# Mutating a minibinder against prefoldin subunit beta

The target is prefoldin subunit beta from Thermoprotei, part of a chaperone that captures unfolded proteins. The site combines helical surfaces, carrying both charged and hydrophobic side chains, with neighboring beta strands.

Target sequence: MAEQIPPELQNRIMHLQQLQNQLNMIRLQKQSVELELREVERVLRELQSIPANEILYKSLGHILVKTTKEKVEKELNERKEILELRLETLKRQEKHIETQFNDIRRKVTEELTKIYKVKQAS

Starting minibinder, 77 residues: MLTLDFDPDEPATFNFRRPDGEPRVRFFFVGGQFYIVAPSNFPLDADDDGVIDDPEVLRLVDEALRRHLRARRRLLR

Structure prediction before any mutation:
């Protein structure tokens, strides 16, 4: 009871926990987008070796519907562009949250050091 | 009879093979979609109506999907 952390410091520590949770979520989303982007890029490379007149099928619910190499390449390039934009956004969000986290962590560390020094001197 | 050839290092690409090992039917799973390349000497659409609804082919596609999702989860861990 007498060793309670000041309320403002308690609020900063809670904020650090919230920021860490946000970072964890952003990093998981970033990893998922990165994996799908690699998958799309790999498939686009494999499509280069397929003749332009080859018959392809695309899944639609419980059936497979005829399509073309050209249509599939177009769809995948559009998907790639979306994924690249999402990745860029997630990278910016990650950096922003990391900066906030580091700033608040520094302030919390300084306040804890002051409390430790006061306790030692008394 | 078709068999599924799975490559754990390339989980977006699966191959179907006949028992004699030829021809190969290749498909890709990406963005929640299957894309299948049917080689000219292995017509999956026997009635050529632009739709594959053969239950055996669809079961193999479903098996490939399940294997892809398991492999993808291992890469994300």
């Amino acid at each position: 009871m007498a060793e309670q952390i000041p309320p403002e410091l308690q609020n900063r520590i809670m904020h650090l926990q919230q920021l860490q949770n946000q970072l964890n979520m952003i990093r998981l989303q970033k990893q998922s987008v990165e994996l799908e982007l690699r998958e799309v890029e790999r498939v686009l490379r494999e499509l280069q070796s397929i003749p332009a007149n080859e018959i392809l099928y695309k899944s639609l619910g419980h059936i497979l519907v005829k399509t073309t190499k050209e249509k599939v390449e177009k769809e995948l390039n559009e998907r790639k562009e979306i994924l690249e934009l999402r990745l860029e956004t997630l990278k910016r969000q990650e950096k922003h949250i990391e900066t906030q986290f580091n700033d608040i962590r520094r302030k919390v560390t300084e306040e804890l050091t002051k409390i430790y020094k006061v306790k030692q001197a008394s | 009879m078709l068999t599924l050839d799975f490559d754990p290092d390339e989980p977006a690409t699966f191959n179907f093979r006949r028992p004699d090992g030829e021809p190969r039917v290749r498909f890709f799973f990406v963005g929640g979609q299957f894309y299948i390349v049917a080689p000219s000497n292995f017509p999956l659409d026997a009635d050529d109506d632009g739709v594959i609804d053969d239950p055996e082919v669809l079961r193999l596609v479903d098996e490939a999907l399940r294997r892809h999702l398991r492999a993808r989860r291992r890469l994300l861990r």

The binder lays a strand alongside target residues Ile55 to Ser59, while its sheet and helix cover the target helix running from Gln31 to Ser49. Each design mutates the incumbent, the best binder so far, and is compared with it. Every structure and outcome here is a computed prediction, not a measurement.

## 1. His68Tyr

With His68Tyr, the modelled interface improves. In the binder's helix, histidine only grazes target Glu39, whereas tyrosine rests against it and forms a hydrogen bond. The longer reach of the phenol probably suits this carboxylate, which also gains a hydrogen bond from the backbone of binder Gly31. This design becomes the incumbent.

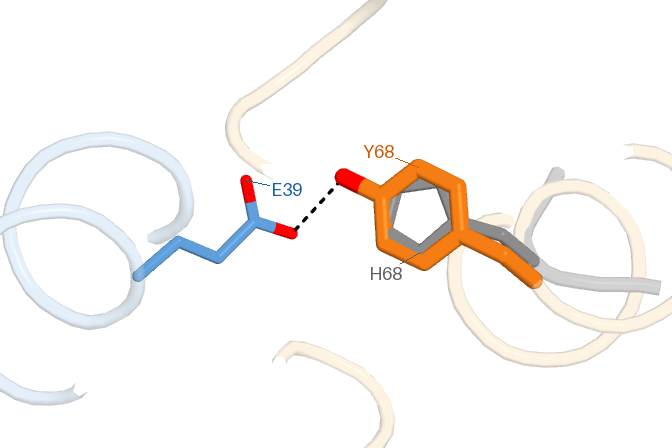
His68Tyr beside target Glu39, with the old side chain in gray, the new one in orange and target residues in blue. Each close-up shows one of several predicted models, with close polar atoms joined by dashes; a bond that most other predictions lack is treated as absent in the text.

## 2. Phe34Ser/Ala38Arg

Phe34Ser/Ala38Arg ranks about level with the incumbent, which stays. The binder's loop residue Phe34 hydrogen-bonds to target Ser59 and lies against Leu64, while its strand residue Ala38 pairs with the target's Ile55 backbone. Neither replacement keeps a steady contact. Binder Leu58 settles against target His62 and Ile63, which may offset the losses.

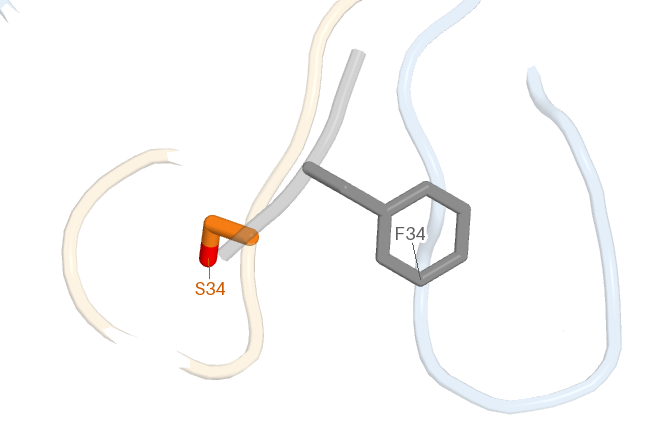
Phe34Ser, with the old binder laid onto the new pose and no target residue near enough to draw.

## 3. Glu10Tyr/Gly50Leu

The prediction puts Glu10Tyr/Gly50Leu far behind, and the pair is dropped. Before the change, these binder loop residues supply a salt bridge to target Arg42 and a backbone hydrogen bond to target Lys66, respectively. Afterwards, no reliable binding pose emerges. Tyrosine removes a complementary charge, and leucine may strain a turn that needs glycine's flexibility, but either could be responsible.

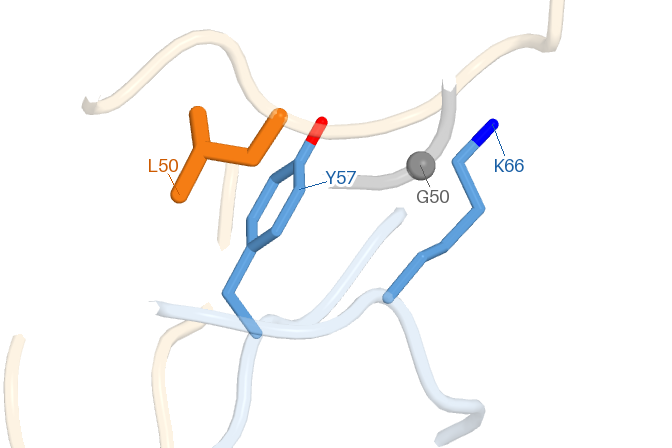
Gly50Leu near target Tyr57 and Lys66, with the variant laid onto the earlier design's pose.

## 4. Leu58Phe

Leu58Phe leaves the ranking essentially unchanged. This binder helix position only brushes target His62 and Leu64, and the aromatic ring finds no lasting contact. Extra bulk seems to offer little at this edge of the interface, so leucine stays.

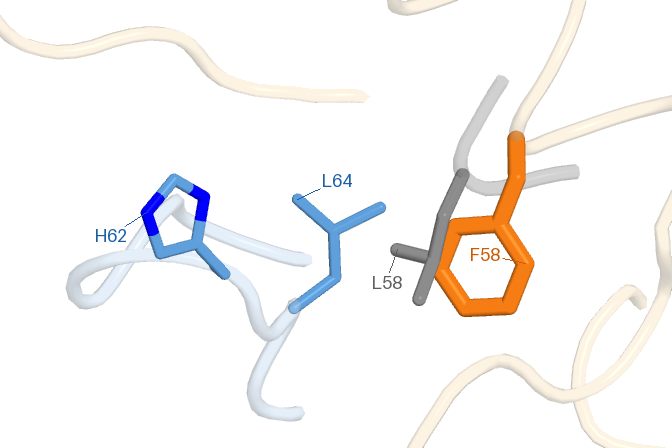
Leu58Phe with target His62 and Leu64.

## 5. Ile52Asp

Ile52Asp is predicted to destabilize the complex. In its binder loop, isoleucine lies against target Tyr57 and Leu64. Aspartate keeps the contact and backbone hydrogen bond with Leu64 but loses Tyr57, and binder Glu10's salt bridge disappears too. A carboxylate is probably costly to bury against this hydrophobic patch. Isoleucine is retained.

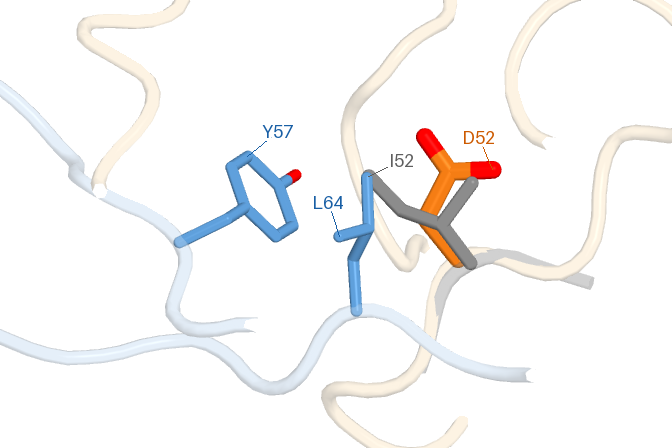
Ile52Asp beside target Tyr57 and Leu64.

## 6. Phe34Asn/Pro39His

Phe34Asn/Pro39His comes out ahead in the prediction. At binder position 34, asparagine gives up the contacts with target Ser59 and Leu64 and merely skims Arg79. In the binder's edge strand, Pro39 hardly reaches target Glu54, but histidine hydrogen-bonds to it and nestles against Ile50 and Leu56.

The strand pairing also shifts: binder Ile36 now bonds to the backbone of target Ser59 instead of Tyr57. Histidine plausibly suits a spot that is both hydrophobic and acidic, though neither mutation can be credited alone. Both pass into the new incumbent.

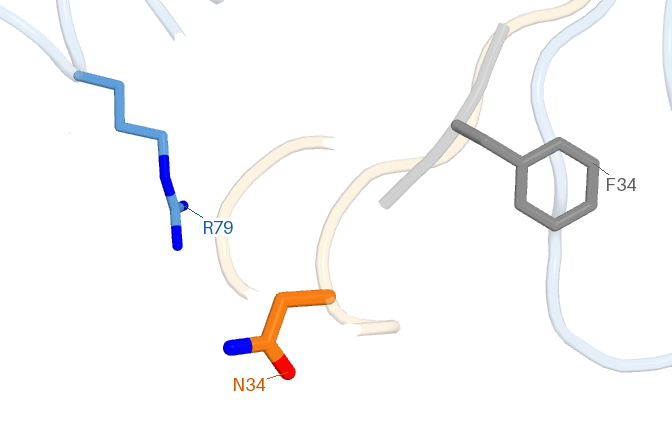
Phe34Asn near target Arg79, with the old binder laid onto the new pose.

## 7. Phe29Tyr

With Phe29Tyr, the modelled interface deteriorates sharply. Either ring makes only glancing contact with the target, yet neighboring binder Val30 loses its hold on target Glu36 and Glu39. Strand side chains alternate in direction, so Phe29 may face the binder's own core, where a hydroxyl could disturb packing. The mutation is discarded.

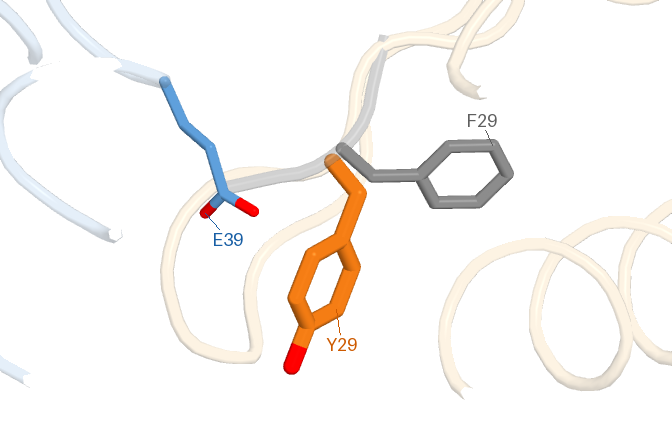
Phe29Tyr with target Glu39.

## 8. Glu10Asp/Tyr68Phe

Glu10Asp/Tyr68Phe ranks worse, and the incumbent stands. The shorter aspartate keeps the salt bridge to target Arg42 and avoids the like charge of target Glu46, but no longer lies along the arginine. Phenylalanine still rests on target Glu39 without the hydrogen bond. That fits a useful role for the tyrosine hydroxyl, although the pair does not isolate it.

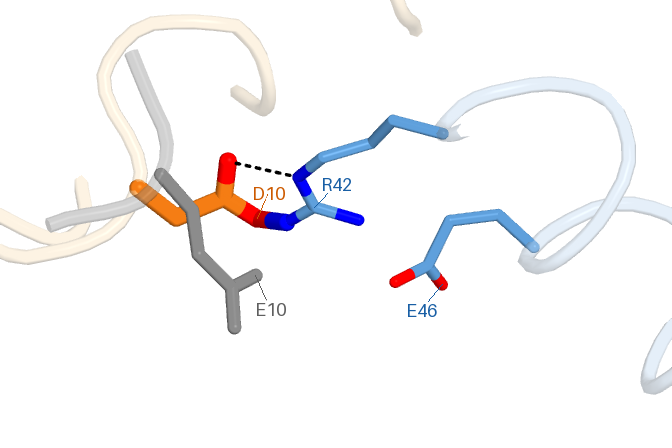
Glu10Asp with target Arg42 and Glu46.

## 9. Phe29Glu

Phe29Glu is computed to be strongly unfavorable and is rejected. Phenylalanine's faint contacts with target Glu39 and Val43 give way to a model with no dependable pose. Charge repulsion could contribute, but neutral tyrosine also fares badly here. A need for a fully nonpolar side chain supporting the binder's fold would explain both results.

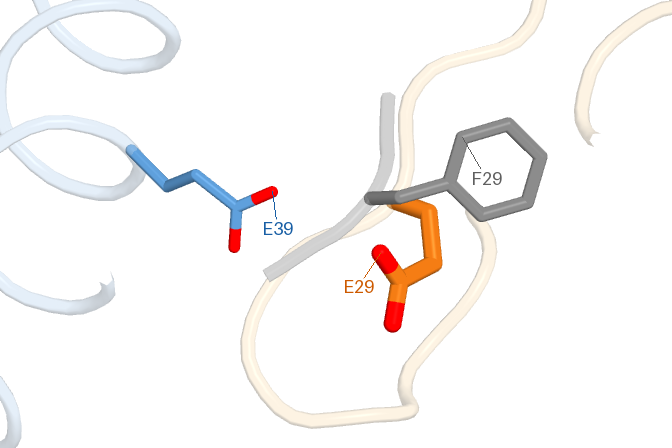
Phe29Glu with target Glu39.

## 10. Ser40Arg

Ser40Arg falls behind in the prediction. On the binder's edge strand, serine lightly touches target Ile55 and Tyr57; arginine approaches target Glu54 but forms no salt bridge. Binder Tyr35 also loses its packing against target Glu75 and Leu76, suggesting that the larger residue unsettles the strand. Serine remains.

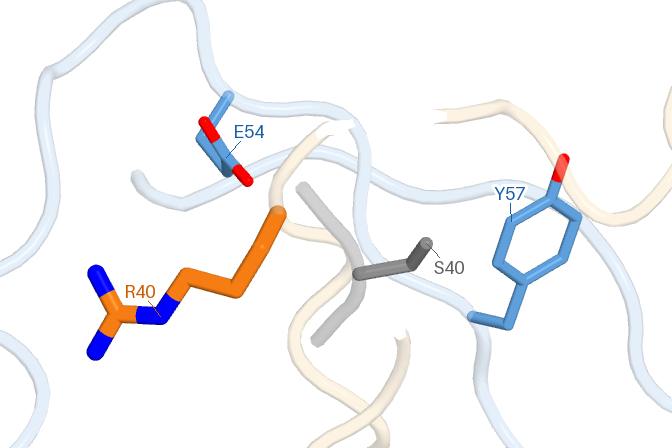
Ser40Arg near target Glu54 and Tyr57.

## 11. Asn34Gln/Leu58Val

The modelled interface deteriorates with Asn34Gln/Leu58Val, so neither is kept. Glutamine trades a marginal contact with target Arg79 for one with Lys58, and valine sits more firmly on target His62 than leucine does. The likelier cost lies elsewhere: binder Ile36 loses its backbone bond to target Ser59, and binder Tyr35 loses helix packing. Which mutation causes this is unresolved.

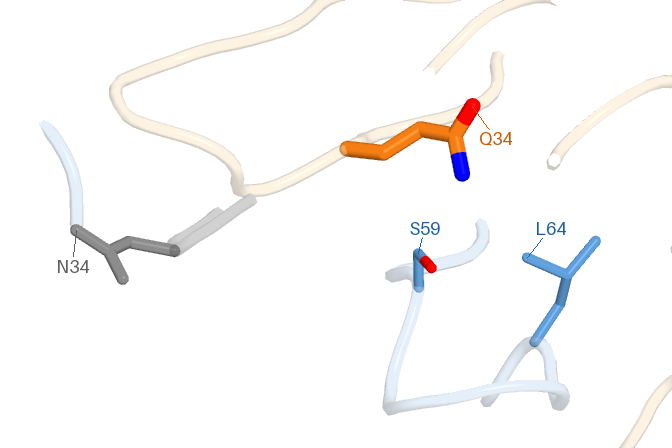
Asn34Gln near target Ser59 and Leu64, with the old binder laid onto the new pose.

## 12. Ile36Gln/Arg72Met

Ile36Gln/Arg72Met ranks far worse. Binder Ile36 pairs with target Ser59, while Arg72, in the binder's helix, lies over target Leu35 and forms a salt bridge with Glu39. The variant cannot be placed with confidence. Glutamine favors strands less than isoleucine does, and methionine lacks arginine's charge, so either may hurt. The incumbent holds.

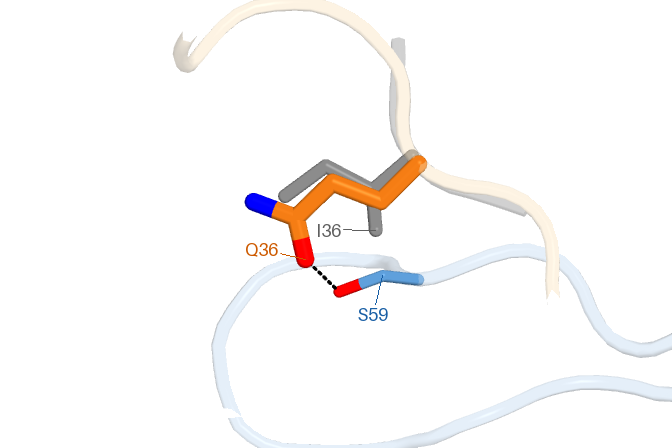
Ile36Gln beside target Ser59.

## 13. Val61Phe

Val61Phe is predicted to stabilize the complex. Local contacts do not explain why: this binder helix residue scarcely meets target Leu64 as valine and has no steady partner as phenylalanine. Elsewhere, binder Glu10 gains a salt bridge to target Arg45, binder Ala12 reaches target Arg42, and binder Arg26 hydrogen-bonds to target Ser49. The ring may adjust the binder's internal packing. This design takes over as incumbent.

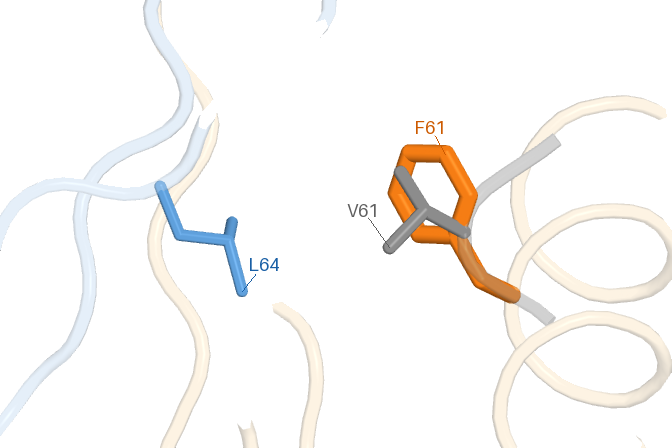
Val61Phe with target Leu64.

## 14. Ala12Tyr

Ala12Tyr is computed to be unfavorable. The binder's small loop alanine fits against target Glu39 and Arg42, whereas tyrosine keeps only Glu39. Despite new contacts around target Ile55, the recently gained links to target Arg45 and Ser49 vanish. The ring probably pushes the loop away from the helix, and alanine is kept.

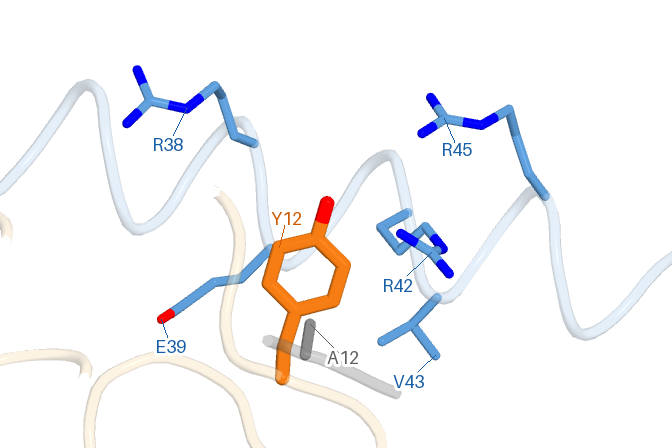
Ala12Tyr among target Arg38, Glu39, Arg42, Val43 and Arg45.

## 15. Val30Ala

Val30Ala makes no clear difference to the prediction. The smaller side chain on this binder strand loses target Glu36 but still meets Glu39 and Val40. Those remaining contacts appear sufficient, and with no gain the incumbent keeps valine.

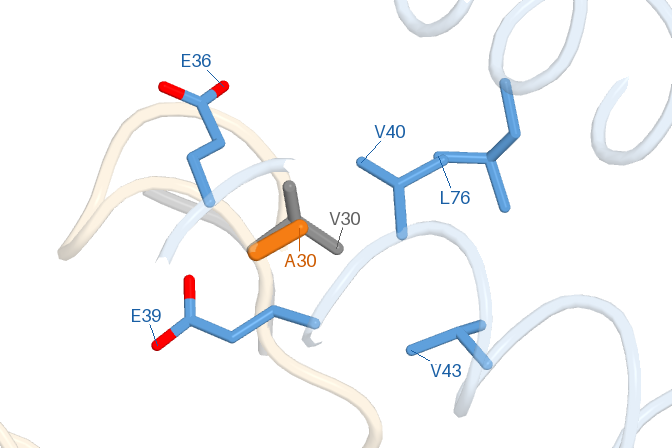
Val30Ala with target Glu36, Glu39, Val40, Val43 and Leu76.

## 16. Thr13Ala/His39Arg

Thr13Ala/His39Arg comes out behind in the prediction and is set aside. On a binder strand, Thr13 hydrogen-bonds to target Arg42 and touches Val43 and Glu46; alanine retains only Glu46. Arginine turns histidine's hydrogen bond with target Glu54 into a salt bridge but loses Ile50. Either loss could outweigh the new charge pair.

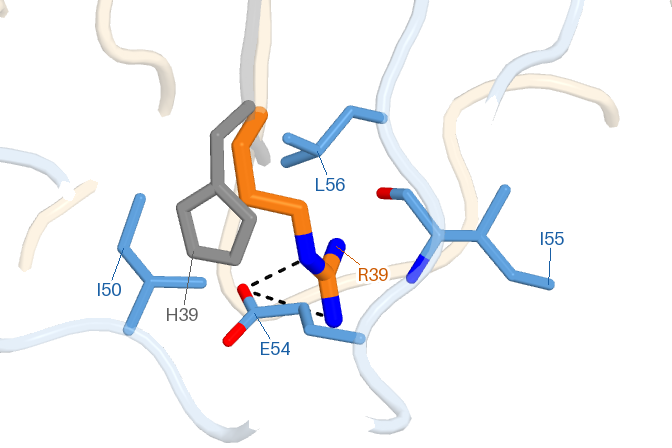
His39Arg with target Ile50, Glu54, Ile55 and Leu56.

## 17. Leu75Ala

Leu75Ala ranks worse than the incumbent. Near the end of the binder's helix, leucine covers target Leu35, which alanine can hardly reach. Binder residues 10, 12 and 13 also lose contacts, so this hydrophobic pairing may help seat the whole binder. Leucine stays.

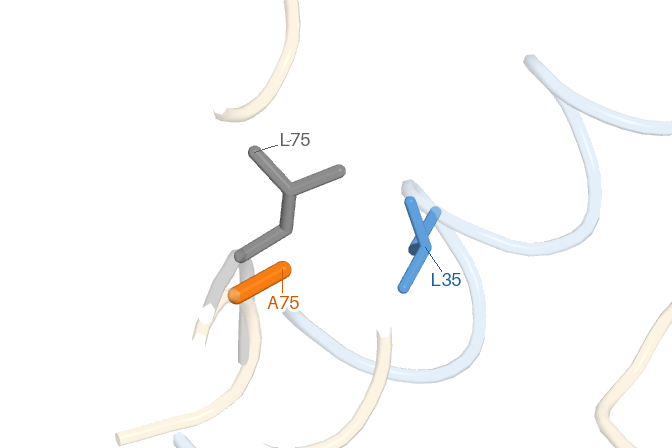
Leu75Ala beside target Leu35.

## 18. His39Arg

On its own, His39Arg is predicted to destabilize the complex. Arginine again forms a salt bridge with target Glu54, this time keeping Ile50 and losing Leu56, while binder Ile36 loses its backbone bond to target Ser59. In both arginine variants only one of the two hydrophobic partners remains, suggesting that histidine's compact ring fits better. The mutation is not adopted.

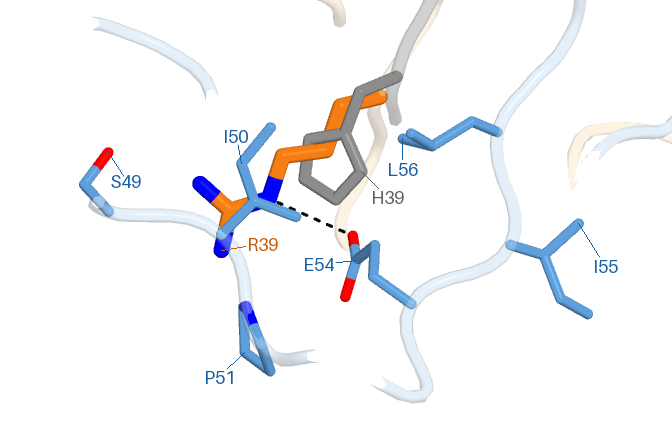
His39Arg with target Ser49, Ile50, Pro51, Glu54, Ile55 and Leu56.

## The resulting binder

The best design is design 13, carrying Phe34Asn/Pro39His/Val61Phe/His68Tyr. It ranks far better than the start, and its interface is predicted with confidence.

Final sequence: MLTLDFDPDEPATFNFRRPDGEPRVRFFFVGGQNYIVAHSNFPLDADDDGVIDDPEVLRLFDEALRRYLRARRRLLR

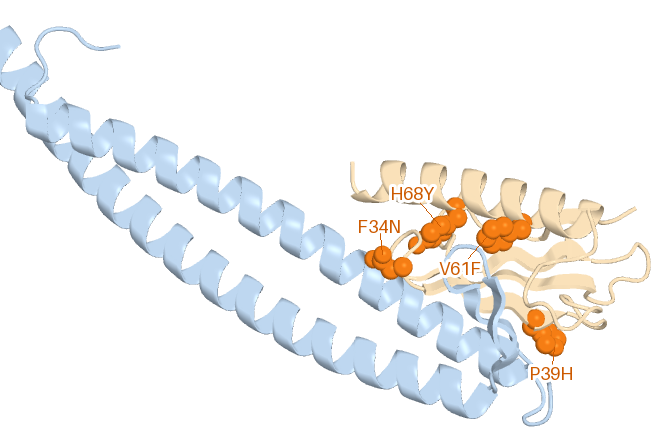
The whole final complex, with the target in pale blue, the binder in pale orange and side chains that differ from the start as orange spheres.

## What this target wants

Along the target's strand, the predictions favor backbone pairing from binder Ile36 and Ala38 to target Ser59 and Tyr57. Beside it, they favor a compact polar ring, binder His39, that spans target Ile50, Leu56 and Glu54. Hydrophobic patches call for nonpolar cover: binder Ile52 on target Leu64, Leu75 on target Leu35, and Phe28 on target Val43 and Ile50.

On the target's helix, the models favor matched polar partners. Target Glu39 takes a hydrogen bond from binder Tyr68 and a salt bridge from binder Arg72. Binder Glu10 pairs with target Arg42 and Arg45, and binder Arg26 with target Glu46. Some of these roles rest only on modelled contacts or paired mutations.

Phenylalanine is favored at binder positions 29 and 61, probably for structural support, while position 30 tolerates alanine and position 58 phenylalanine. The predictions argue against polar replacements at binder position 29, an acid at 52, bulk at 12, a shortened side chain at 75, and arginine at 39 or 40, even with an acidic target residue nearby.